# Fitting a helical minibinder to Salmonella YaaI

The surface this binder covers on YaaI, a UPF0412 protein from Salmonella typhimurium, is a patch of β-strands and adjoining loops. It offers nonpolar side chains and accessible backbone groups, with several positive charges among them.

Target sequence: NDHKILGVIAMPRNETNDLTLKIPVCRIVKRIQLTADHGDIELSGASVYFKTARSASQSLNVPSSIKEGQTTGWININSDNDNKRCVSKITFSGHTVNSSDMARLKVIGDD

Starting sequence of the 84-residue binder: QPSRRERRIRRRIMRRLLRKLRRKLRRGGIVNDQDFHQALQEVLADVDEDEEVEQDEEFLDQAPAVYALVQREAARRRRRRRRQ

All the structures and binding effects described here come from computation, and none has been measured.

Binder helix 2 lies across target Pro12, Thr16, Leu19 and Met102, and its Asp33 forms a salt bridge with target Arg13. The following loop passes target Pro24 and pairs with the backbone of target Val8, while helix 3 reaches target Val8, Ala10 and Lys106. Each candidate is compared with the parent sequence, meaning the best design so far.

## p.Met14Arg/p.His37Leu/p.Gln55Ile

These swaps are predicted to render the binder far less potent at binding YaaI. In the parent sequence, binder His37 rests against target Thr16 and Leu19, while binder Gln55 hydrogen-bonds to the backbone of target Thr20 and Lys22, which an isoleucine side chain cannot do. Binder Met14 has no lasting contact, so I suspect the other two swaps, but the candidate yields no reliable complex to inspect.

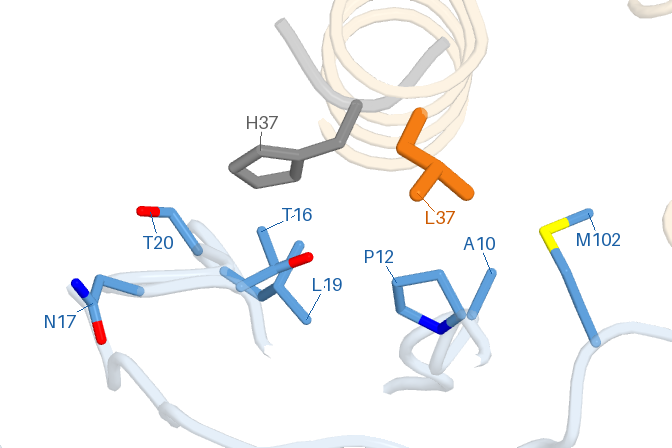
Binder p.His37Leu, with the old side chain gray and the new one orange, near target Pro12, Thr16 and Leu19 in blue. The close-ups each come from a single predicted structure, whose polar contacts are dashed; the text goes by what most predictions agree on, which may be fewer bonds.

## p.His37Leu/p.Gln41Ser

With this pair applied, predicted binding is greatly reduced. Again the binder finds no convincing placement. Binder Gln41 normally hydrogen-bonds to target Thr20, and serine may be too short to reach. Leu37 is common to both candidates so far, though neither tests it alone.

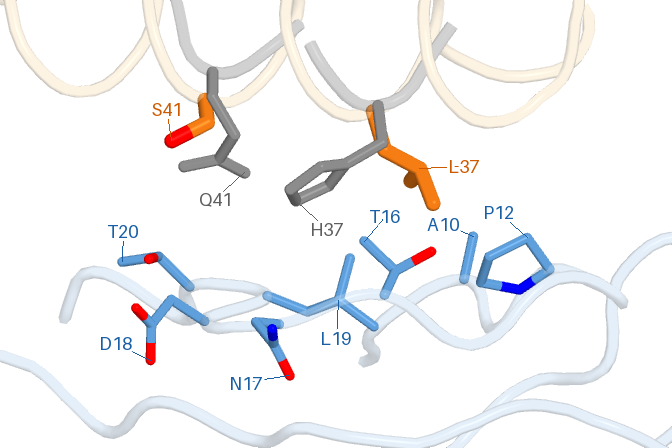
Binder p.His37Leu/p.Gln41Ser beside target Thr16, Leu19 and Thr20.

## p.Ile9Val/p.Val47Leu

Assuming the binder acquires these swaps, the complex is expected to be about as stable as before. Neither position 9 in helix 1 nor position 47 in the loop steadily touches YaaI, before or after. Contacts appear elsewhere, including a salt bridge from binder Glu52 to target Lys22, without evident benefit. The parent sequence stays.

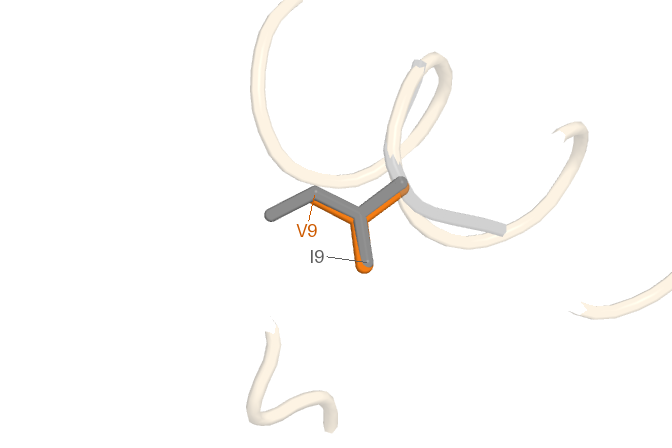
Binder p.Ile9Val, with no target residue near enough to draw.

## p.His37Phe/p.Gln55Tyr

These aromatic swaps render the binder far less potent in the prediction. No trustworthy arrangement emerges, so any explanation rests on the old contacts. Phenylalanine lacks histidine's polarity beside target Thr16, and tyrosine may be too bulky to reproduce glutamine's bonds to the target backbone.

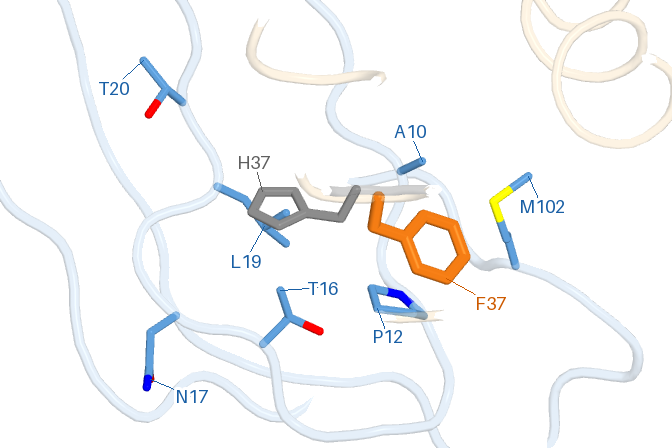
Binder p.His37Phe near target Pro12, Thr16 and Leu19.

## p.His37Ala/p.Leu60Ile/p.Tyr67Trp

With all three applied, computed binding is sharply reduced. Binder Ala37 touches target Ala10 and Leu19, binder Ile60 leaves target Ala10 for Ile5, Gly7 and Lys106 while keeping Val8, and binder Trp67 stays on target Met102. The whole binder shifts, and its loop loses target Pro24. The new packing apparently comes at the expense of the original fit.

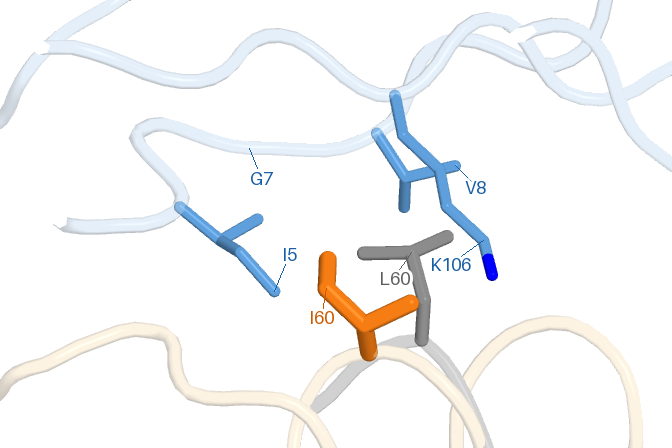
Binder p.Leu60Ile near target Ile5, Gly7, Val8 and Lys106, with the old binder overlaid on the new pose.

## p.Glu57Met/p.Leu60Met

If the binder acquires both methionines, the modelled complex is more stable, and this becomes the parent sequence. In helix 3, position 57 trades its salt bridge with target Lys106 for contact with target Val8. Binder Met60 keeps leucine's contacts with target Val8 and Ala10, adding target Ile9 and a backbone hydrogen bond with target Arg104. Flexible nonpolar chains plausibly settle well over this strand, though I cannot separate their contributions.

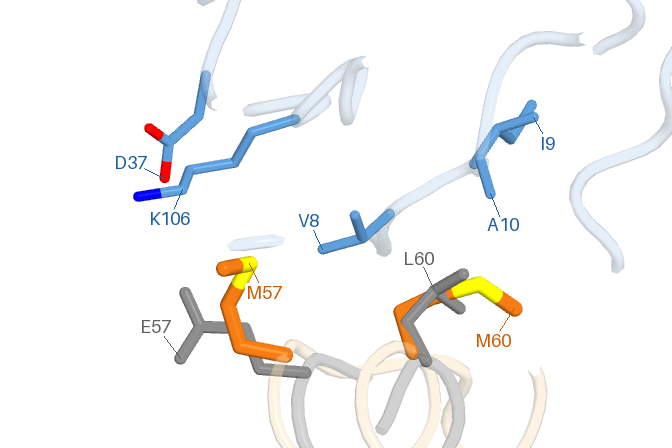
Binder p.Glu57Met/p.Leu60Met beside target Val8, Ile9, Ala10 and Lys106.

## p.Gln1Met/p.Ile30Glu/p.His37Val

This trio is predicted to make the binder more potent, and all three swaps carry forward. Binder loop positions 1 and 30 have no persistent contacts in either form. Binder Val37 retains histidine's contact with target Leu19 and adds target Pro12. A compact hydrophobic group fitting between them is the likeliest explanation, although valine is not tested alone.

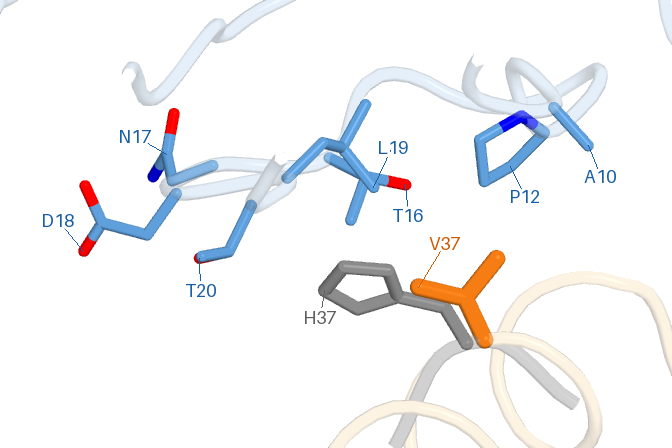
Binder p.His37Val near target Pro12, Thr16 and Leu19.

## p.Val43Ala/p.Glu52Trp

With these swaps applied, binding is expected to be reduced. Binder Trp52 stays against target Pro24 but gives up glutamate's salt bridge to target Lys22, and binder Gln41 loses its bond to target Thr20. Binder position 43 makes no steady contact either way, yet alanine there might weaken support for helix 2.

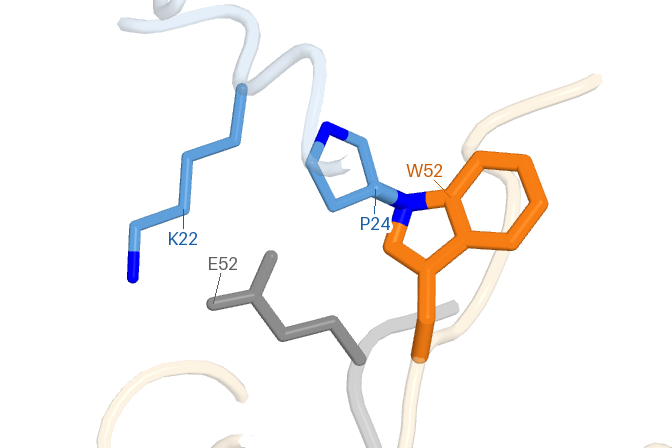
Binder p.Glu52Trp beside target Lys22 and Pro24.

## p.Gln41Asn/p.Gln55Tyr

Assuming the binder takes this pair, the predicted complex is much less stable. Binder Asn41 still reaches the backbone of target Thr20. Binder Tyr55, however, loses the bonds to target Val8 and Lys22 and the packing against target Leu21, merely grazing target Ile5 through Val8. The binder shifts, suggesting that Gln55 helps hold it in register.

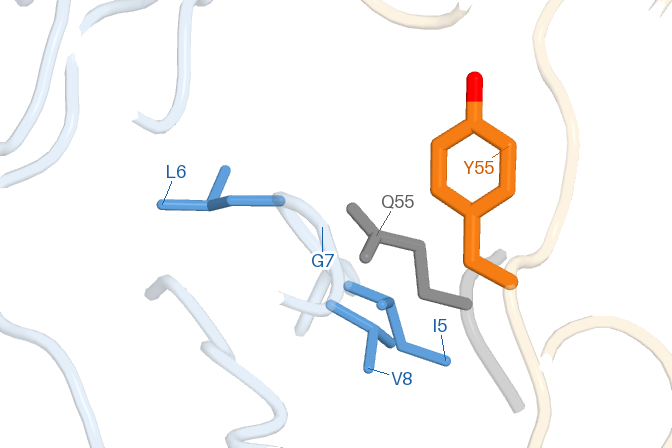
Binder p.Gln55Tyr near target Ile5 through Val8, with the old binder overlaid on the new pose.

## p.Gln41Thr/p.Val53Tyr

These swaps leave the binder far less potent, as computed. The shorter Thr41 only brushes target Thr20, without the backbone hydrogen bond. Binder Tyr53 settles onto target Pro24, which valine scarcely reaches, while binder Glu52 loses both that proline and its salt bridge to target Lys22. Tyrosine may be displacing its neighbour.

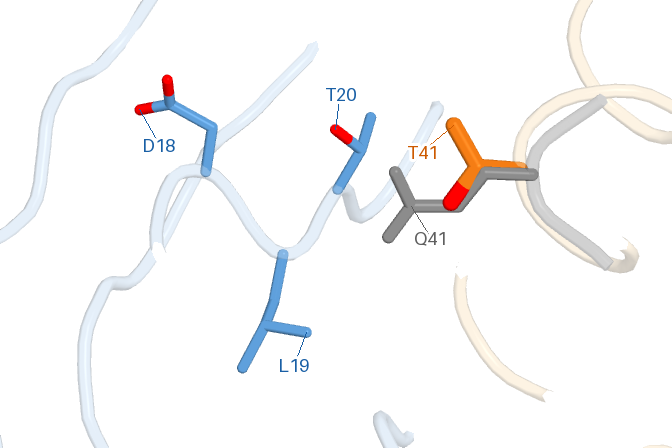
Binder p.Gln41Thr beside target Asp18, Leu19 and Thr20.

## p.Glu52Trp/p.Pro64Leu

With this pair applied, predicted binding is enhanced, giving a new parent sequence. Binder Trp52 again keeps target Pro24 and forfeits the salt bridge. Binder Leu64 lies against target Arg104, as proline does, and binder Met57 gains target Asp37 and Arg104. Since Trp52 also appears in an earlier setback, I suspect the benefit comes from relieving helix 3 of a proline, though that remains an inference.

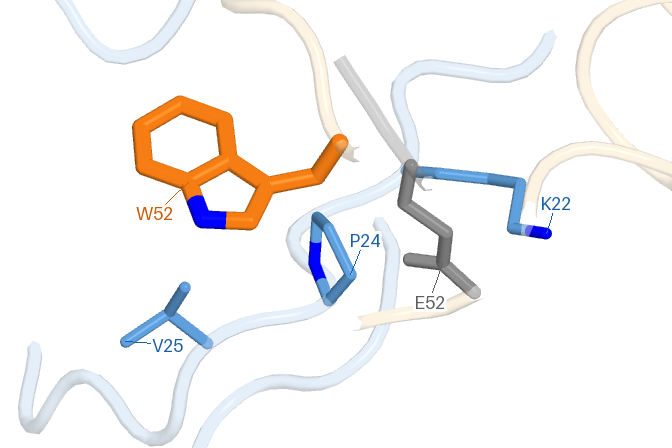
Binder p.Glu52Trp near target Lys22, Pro24 and Val25.

## p.Gln41Ile/p.Leu44Ser

Should the binder acquire these swaps, the complex is predicted to be slightly less stable. Binder Ile41 loses glutamine's hydrogen bond to target Thr20 and only skims the surface, while binder Ser44 gives up leucine's marginal contact with target Lys22. The small penalty suggests that the hydrogen bond is useful but dispensable here.

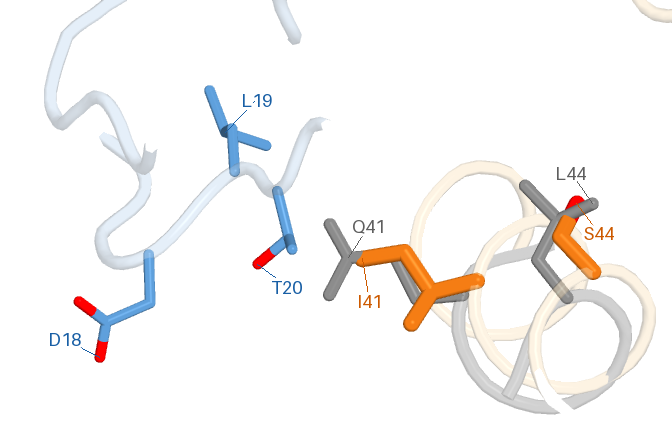
Binder p.Gln41Ile/p.Leu44Ser with target Asp18, Leu19 and Thr20.

## p.Phe36Lys/p.Trp52Ile/p.Met57Lys

Together these render the modelled binder slightly less potent. Binder Lys36 and Ile52 preserve the contacts with target Met102 and Pro24, respectively. Binder Lys57 withdraws from target Asp37, Arg104 and Lys106 and just grazes target Val8, perhaps repelled by the positive charges.

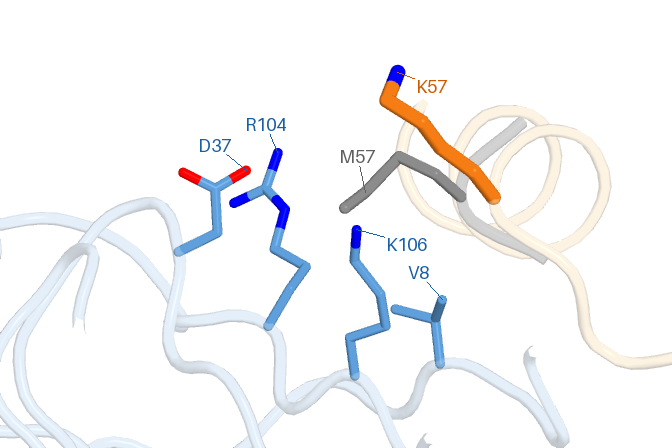
Binder p.Met57Lys near target Val8, Asp37, Arg104 and Lys106.

## p.Met57Glu/p.Met60Leu

With these reversions applied, predicted binding is roughly maintained, and the parent sequence keeps its methionines. Binder Glu57 regains the salt bridge to target Lys106 and touches target Val8, but sits near the like charge of target Asp37. Binder Leu60 covers target Val8 through Ala10, as methionine does, plus target Arg104. The methionines' earlier advantage therefore seems to depend on the surrounding sequence.

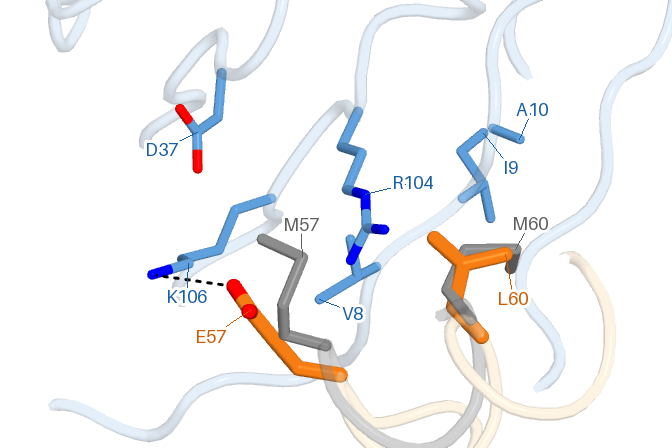
Binder p.Met57Glu/p.Met60Leu near target Val8, Asp37, Arg104 and Lys106.

## p.Val37Leu/p.Gln55Tyr

Assuming the binder acquires both swaps, the computed complex is less stable. Binder Leu37 keeps target Pro12 but leaves target Leu19 for Ala10 and Met102, and binder Gln41 loses target Thr20, as though the longer side chain nudges helix 2. Binder Tyr55 retains the backbone pairing with target Val8 but loses target Leu21. Either swap could be responsible.

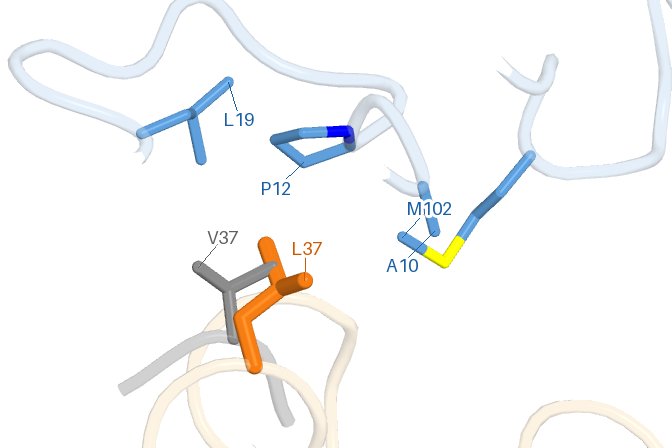
Binder p.Val37Leu among target Ala10, Pro12, Leu19 and Met102.

## The resulting design

The best design carries p.Gln1Met/p.Ile30Glu/p.His37Val/p.Glu52Trp/p.Glu57Met/p.Leu60Met/p.Pro64Leu. It is predicted to bind far better than the starting sequence, with a confidently modelled interface.

Final sequence: MPSRRERRIRRRIMRRLLRKLRRKLRRGGEVNDQDFVQALQEVLADVDEDEWVEQDMEFMDQALAVYALVQREAARRRRRRRRQ

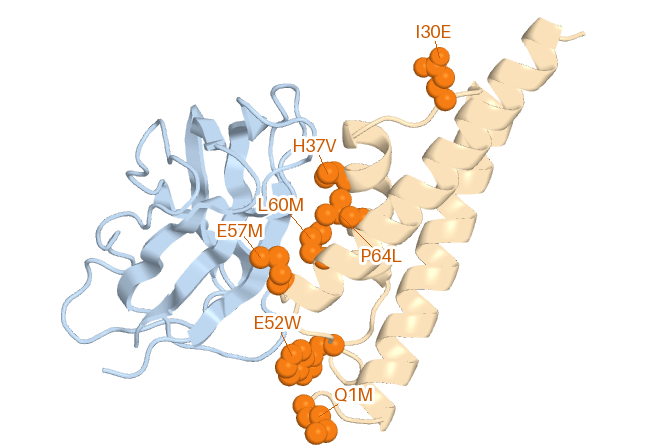
The final complex, with YaaI pale blue, the binder pale orange and side chains that differ from the start as orange spheres.

## What YaaI wants from a binder

Because the swaps come in groups, preferences at single positions are inferred. On binder helix 2, the predictions favor a compact valine at 37 against target Pro12 and Leu19, and a long, polar glutamine at 41 reaching the backbone of target Thr20. Binder Asp33, never varied, pairs with target Arg13, while binder Phe36 and Tyr67 cover target Met102.

In the binder loop, they favor Gln55, which pairs with the backbone of target Val8 and rests on target Leu21. Binder position 52 looks more permissive, since glutamate, tryptophan and isoleucine all reach target Pro24.

On helix 3, they favor methionine or leucine at 60 over target Val8 through Ala10, methionine or glutamate at 57, and probably leucine over proline at 64. Binder Asp61 supplies a salt bridge to target Arg104.

The predictions argue against replacing binder Gln41 or Gln55, against leucine, phenylalanine or alanine at binder position 37, and more mildly against lysine at 57. Extra packing is best avoided when it pulls the binder out of register with the target's strands.